A phenylalanine set between acidic residues on a helix is the landmark of this site on a bacterial plasmid stabilization protein. The binder is a nanobody, numbered sequentially along its chain rather than by an antibody scheme. All structures and binding outcomes here are computed, not measured.

Target: MTIFYEERFEFDISEVVEYISEDSRAKGKKFAREIRQAILKIPAFPYKHRQSIYFKDDTIRDLIYKGYVIAYMIDEESESITILGMIKYKEKW

Starting nanobody: QVQLVESGGGLVRTGGSLRLSCAASGSTSSPDITKWYRQAPGLQREWIATIGGYFPIQYASSVEGRFTGSRENEETVYLYLNNLEPEDTAVYYCEVILYRTRQSYWGQGTQVTVSS

Backbone model:
């Protein structure tokens, strides 16, 4: 199952990692690795995470990690997962 | 301001290889997003690869397995074109998108011509 990343996600993660990196570059790199590892586990169980609270679509799921929500969409026909974005918990999409 | 220079294009026979580069001056040490596109005569510009700062490089299906991207440093990105075919003939462009401002910058393009 192939993972695609929307441009919004690239910006979202960049902002968070750069903010952390201003305090410690090592902590920023660790956070990026942890997010990447969490995303890479999605294809094994795509529906494991809850239905997104931001979208009215059962194929869109929310992965929660350290106070952040990563929304992703499952497309079974193309056997792909698209990472839509990342926001801090309780922020608006 | 960011200035982009693509280079590495040229004339090559079918089955040959080229390395394109996208060099951005005035960029920060922050990981900006670099995208590669190509435009063949009479066709619309086609996205072919995205090189982000933190996640695996993404490729269009038309080039996956044949093209390989890499980031040399904060300013320079490469695109390796392998097993080239005449249909790969196009002007290749890079786009750099600054993560802080969301502004896009484009190079002038580099011509790739693949002869049979």
């Amino acid at each position: 199952m192939t993972i695609f990343y929307e441009e919004r996600f690239e910006f979202d993660i960049s902002e968070v990692v750069e903010y952390i990196s201003e305090d410690s570059r090592a902590k920023g790199k660790k956070f990026a690795r942890e997010i990447r590892q969490a995303i890479l586990k999605i294809p094994a169980f795509p529906y494991k995470h809850r239905q997104s609270i931001y979208f009215k679509d059962d194929t869109i799921r929310d992965l929660i990690y350290k106070g952040y929500v990563i929304a992703y969409m499952i497309d079974e026909e193309s056997e792909s997962i698209t990472i839509l974005g990342m926001i801090k918990y309780k922020e608006k999409w | 301001q960011v200035q982009l220079v693509e280079s590495g294009g040229g004339l090559v026979r079918t089955g040959g290889s080229l390395r394109l580069s996208c060099a951005a001056s005035g960029s920060t040490s922050s990981p900006d997003i670099t995208k590669w596109y190509r435009q063949a005569p009479g066709l619309q510009r086609e996205w072919i690869a995205t090189i982000g700062g933190y996640f695996p490089i993404q490729y269009a299906s038309s080039v996956e397995g044949r093209f390989t991207g890499s980031r040399e440093n904060e300013e320079t990105v490469y695109l390796y074109l392998n097993n080239l075919e005449p249909e790969d003939t196009a002007v290749y462009y890079c786009e750099v998108i600054l993560y802080r401002t969301r502004q896009s910058y484009w190079g002038q393009g580099t011509q790739v011509t693949v002869s049979s």

That phenylalanine is the target's F11, and the binder's I33, I97 and R102 gather around it. Binder K35 forms a salt bridge with target E7, while CDR2 reaches from the target's strand residue Y5 to its helical residues V17 and A32. Each design is compared with the baseline, meaning the best one so far.

I33L in CDR1, compared with the starting nanobody, produces tighter predicted binding. Isoleucine rests against target E10 and F11, and leucine keeps both while also reaching E7, perhaps because it branches farther from the backbone. Nearby, the backbones of binder Y54 and F55 gain hydrogen bonds to target E10, while Y54 loses its bond to target E18. L33 joins the baseline.

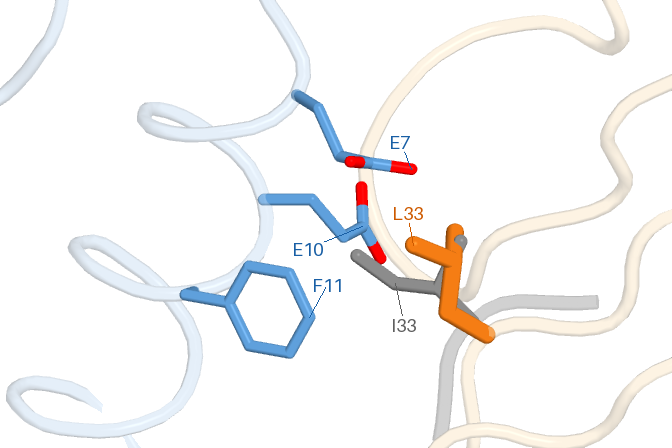
I33L beside target E7, E10 and F11, with the old side chain gray, the new one orange and the target residues blue. The close-ups each come from a single predicted structure, whose polar contacts are dashed; only those that persist from model to model count as bonds in the text.

Introduced into this baseline, L33Y is a predicted setback. Tyrosine hydrogen-bonds to target E7 and still touches F11, but gives up the packing against E10. The compact leucine seems to fit better, and it stays.

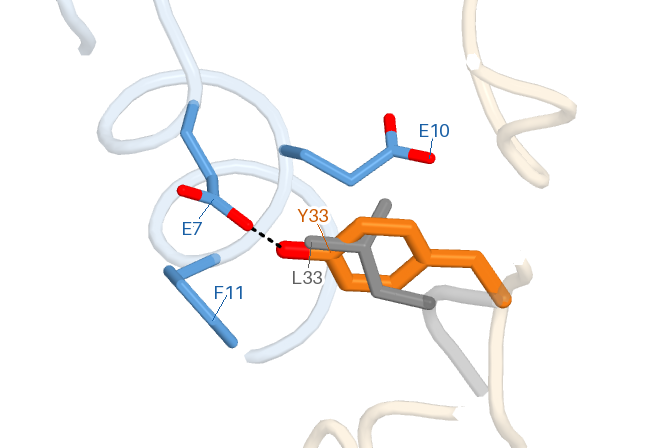
L33Y with target E7, E10 and F11.

Y54I in CDR2 is likely a far poorer binder than the baseline. Tyrosine lies across target E10, I13, S14, V17 and A32, whereas the isoleucine variant cannot be placed reliably. A short, branched side chain probably cannot span what the ring covers.

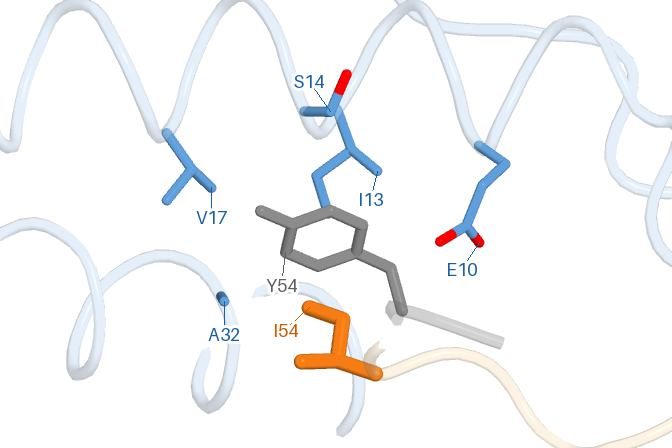
Y54I laid onto the earlier pose, with target E10, I13, S14, V17 and A32.

Y99E in CDR3 produces much looser modelled binding than the baseline. Tyrosine hydrogen-bonds to target E10 and packs against E10, F11 and S14. Glutamate keeps only the F11 contact and sits close to target E18, so charge repulsion plausibly compounds the lost packing.

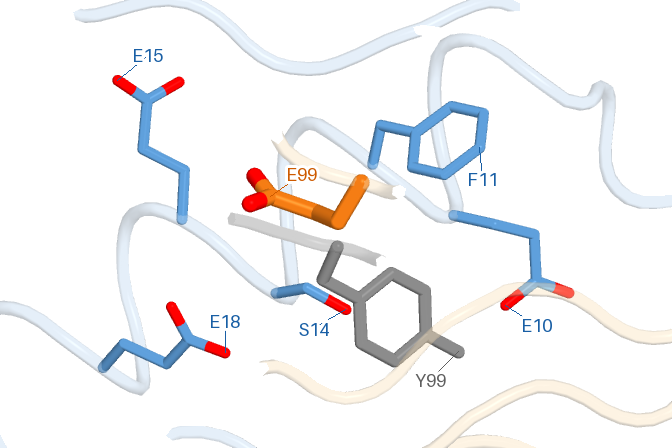
Y99E among target E10, F11, S14, E15 and E18.

Placed in CDR2, G52K is a large predicted setback. Glycine only grazes target E10, and with lysine no dependable pose emerges. A positive charge looks attractive beside a glutamate, but there may be no room for so long a side chain.

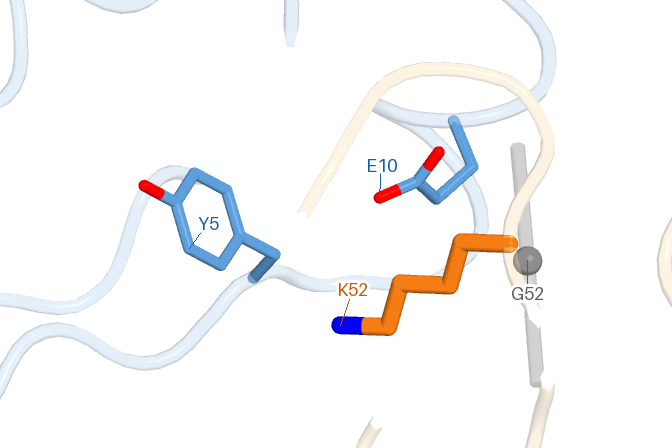
G52K near target Y5 and E10.

F55H is likely a much weaker binder than the baseline. The binder's phenylalanine leans on target Y5 and E10, with a backbone hydrogen bond to the latter. The histidine variant has no trustworthy placement, possibly because its ring is too polar for this spot.

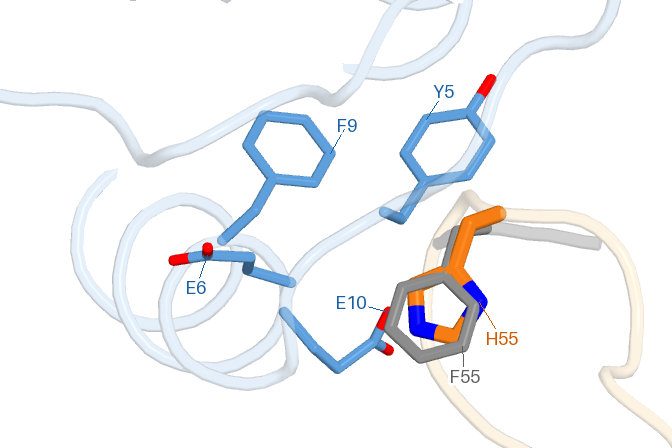
F55H overlaid on the earlier pose, with target Y5, E6, F9 and E10.

Y99R, set against the baseline, gives looser predicted binding. Arginine contacts target F11, S14 and E18, but loses tyrosine's hydrogen bond and packing with E10. It costs less than glutamate, as you might expect on an acidic helix, yet it forms no salt bridge.

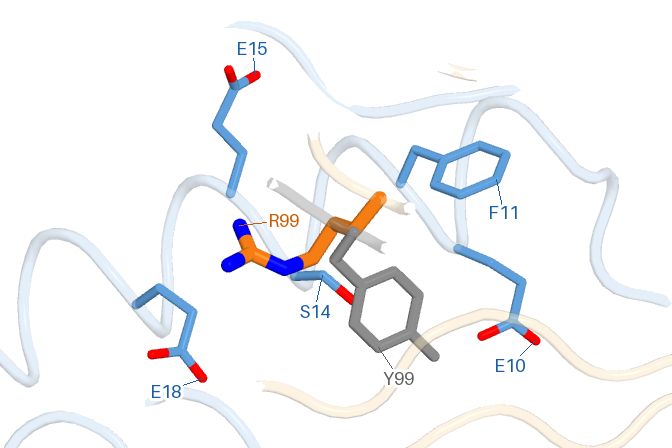
Y99R with target E10, F11, S14, E15 and E18.

In this binder, Y54E is a major setback for computed binding. The ring's broad contact with the target helices gives way to an uncertain pose. A carboxylate is presumably a poor partner for the target's nonpolar I13, V17 and A32.

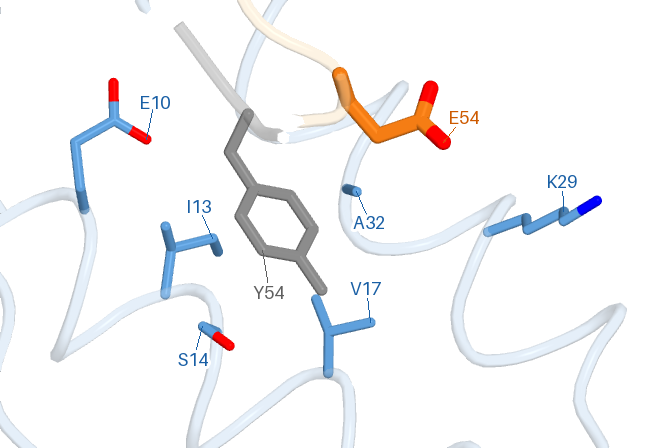
Y54E with target E10, I13, S14, V17, K29 and A32.

L98Y in CDR3 is likely a far poorer binder. Leucine merely brushes target F11, yet the tyrosine variant has no convincing docked position. The contacts don't explain this, though L98 might help shape the loop.

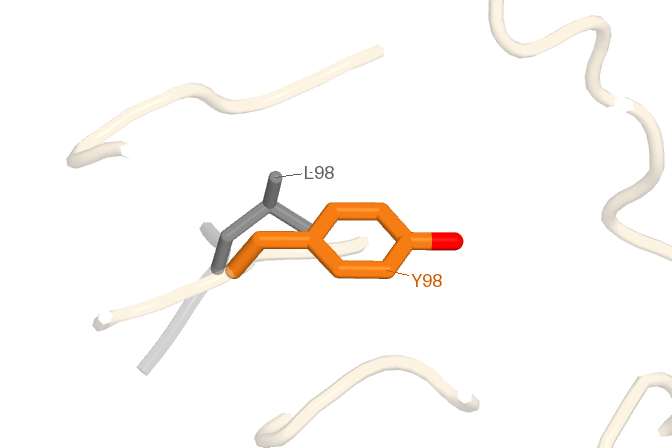
L98Y, with no target residue close enough to be drawn.

Y54R produces far looser predicted binding than the baseline. Again there is no reliable pose to compare with tyrosine's packing on target I13, V17 and A32. With both charges faring badly, the missing ring looks more important than the sign of the charge.

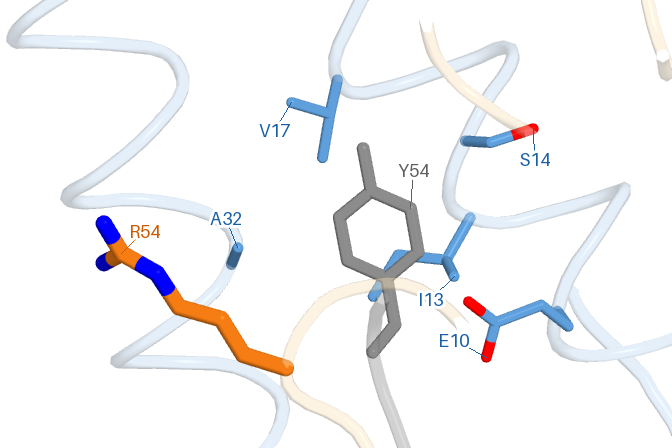
Y54R laid onto the earlier pose, beside target E10, I13, S14, V17 and A32.

Introduced into CDR1, P31A is a predicted improvement. Proline makes no steady target contact in the baseline, while alanine packs against target E18 and hydrogen-bonds through its backbone to S14. Removing proline frees a backbone NH and relaxes the loop, either of which could help. Binder Y54 also trades its contacts with target E10 for a hydrogen bond to E18, and binder F55 picks up target F9 and I13. The baseline now carries A31 and L33.

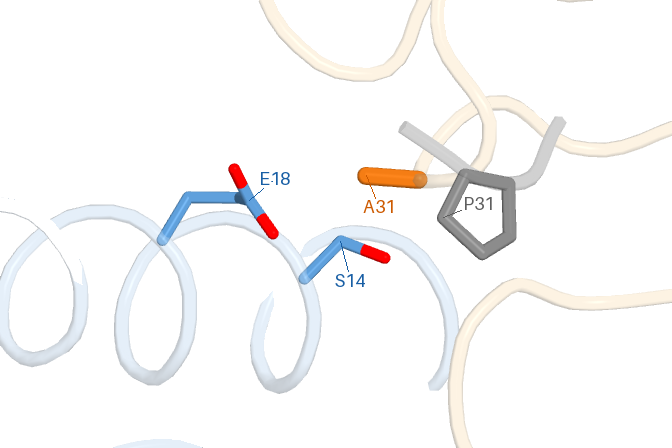
P31A next to target S14 and E18.

G52S is likely on par with the new baseline. Serine turns glycine's glancing contact with target E10 into a hydrogen bond, which may only repay the cost of displacing water or restricting the backbone. Glycine stays.

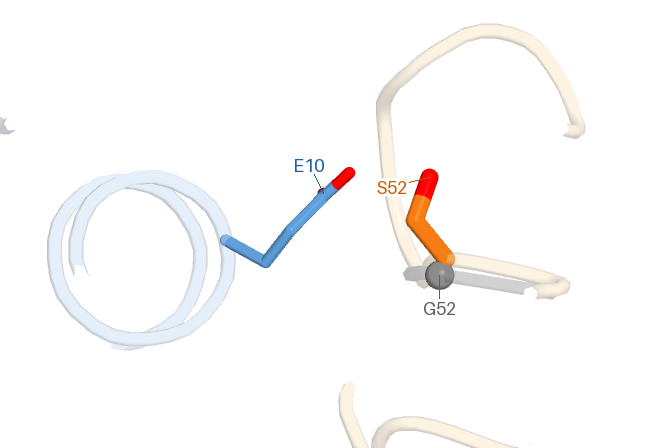
G52S beside target E10.

G52F, compared with the baseline, gives much looser modelled binding. The nanobody adopts a different pose, with the new ring against the target's own R8, F55 and L84 instead of beside E10. Together with the lysine and serine results, this suggests room for only a small residue.

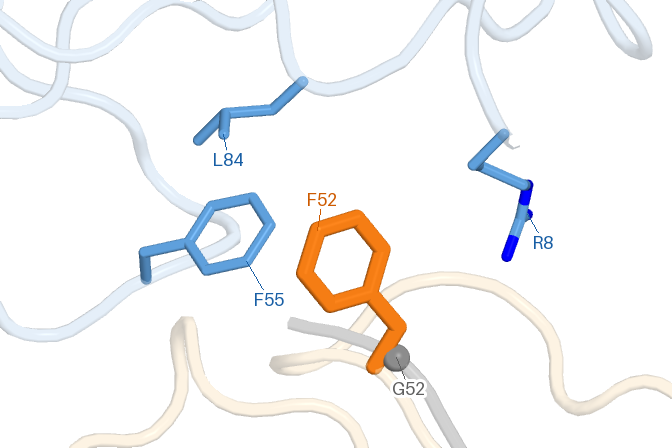
G52F with target R8, F55 and L84, the old binder laid onto the new pose.

In this baseline, Y99T is a predicted setback. Tyrosine now lies along target S14, E15 and E18, while threonine touches F11 and S14. The hydrogen bonds from binder A31 to target S14 and from binder Y54 to target E18 also disappear, so the larger ring may help seat the neighboring loops.

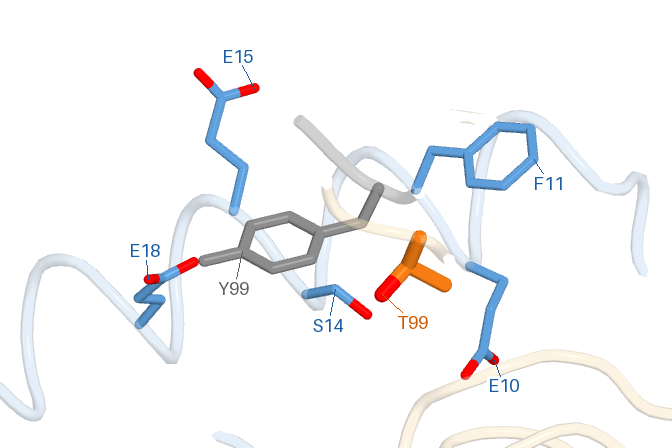
Y99T with target E10, F11, S14, E15 and E18.

Y54A is likely a far weaker binder than the baseline. Here tyrosine covers target S14, V17 and A32, hydrogen-bonds to E18 and makes a backbone hydrogen bond with R36. Trimming it to a methyl leaves the pose unresolved, which fits a role as an anchor.

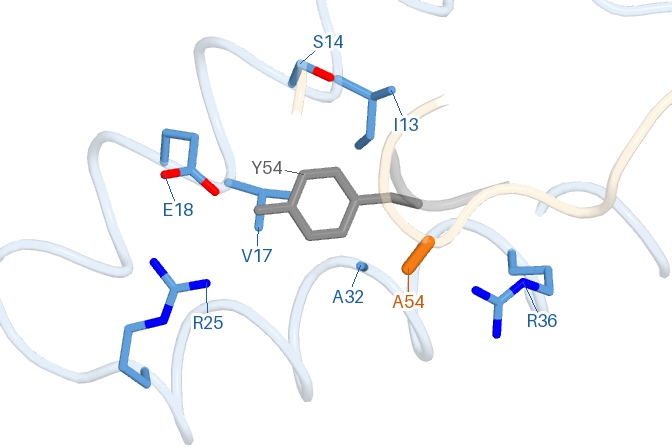
Y54A overlaid on the earlier pose, with target residues including S14, V17, E18, A32 and R36.

Q58I in CDR2 produces much looser computed binding. Both side chains pack against target Y5, but only glutamine hydrogen-bonds to its backbone. Losing that bond is the probable cause, since isoleucine offers the strand's polar backbone no partner.

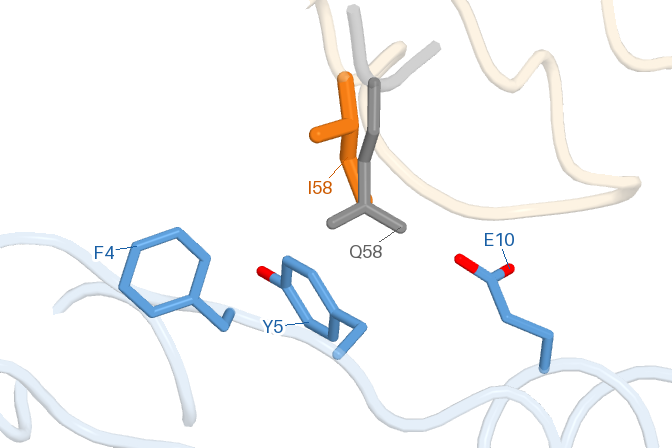
Q58I near target F4, Y5 and E10.

Introduced into the baseline, F55M is a predicted improvement. Phenylalanine contacts target Y5, F9, I13, I35, R36 and I39. Methionine drops I35 and I39, keeps the rest and adds E10, while binder Y54 gains contact with target I13. A flexible nonpolar chain may let these adjacent binder residues settle more comfortably, and the mutation is kept.

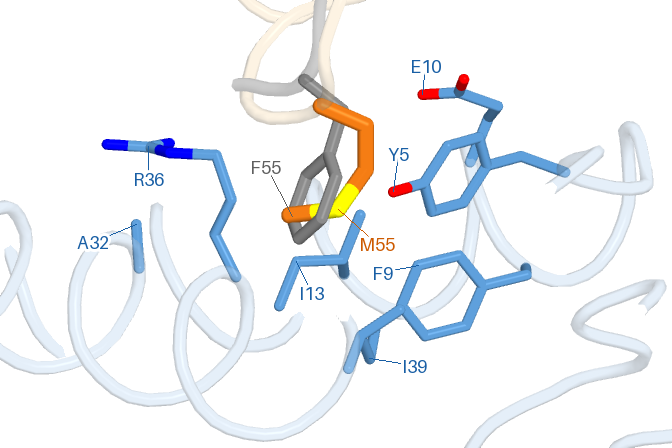
F55M among target Y5, F9, E10, I13, A32, R36 and I39.

The best design overall combines P31A, I33L and F55M, and is predicted to bind far better than the start, with a confidently modelled interface.

Final nanobody: QVQLVESGGGLVRTGGSLRLSCAASGSTSSADLTKWYRQAPGLQREWIATIGGYMPIQYASSVEGRFTGSRENEETVYLYLNNLEPEDTAVYYCEVILYRTRQSYWGQGTQVTVSS

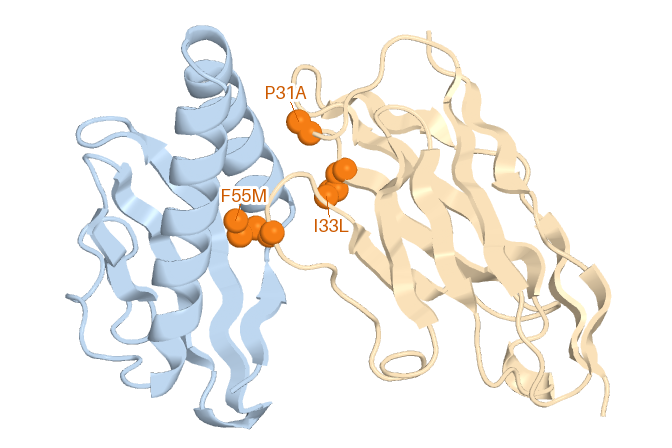
The whole final complex, with the target pale blue, the binder pale orange and the side chains that differ from the start as orange spheres.

For this target, the predictions favor well-fitted packing supported by specific hydrogen bonds. In CDR2, that means Y54 across the target helices, a flexible nonpolar methionine at 55, Q58 bonded to the backbone of target Y5, and glycine or serine at 52. In CDR1, they favor alanine over proline at 31 and leucine at 33 against target F11. In CDR3, they favor keeping L98 and laying Y99 along the acidic helix. Binder K35 and R102 form salt bridges with target E7 and E15 in the final model, although no mutation tests their value.

The changes they disfavor are bulk at binder position 52, tyrosine at 33 or 98, histidine at 55, and losing the hydrogen bond at 58 or the tyrosine at 54 or 99. Acidic as the site is, none of the positive charges tried, at 52, 54 or 99, improves predicted binding.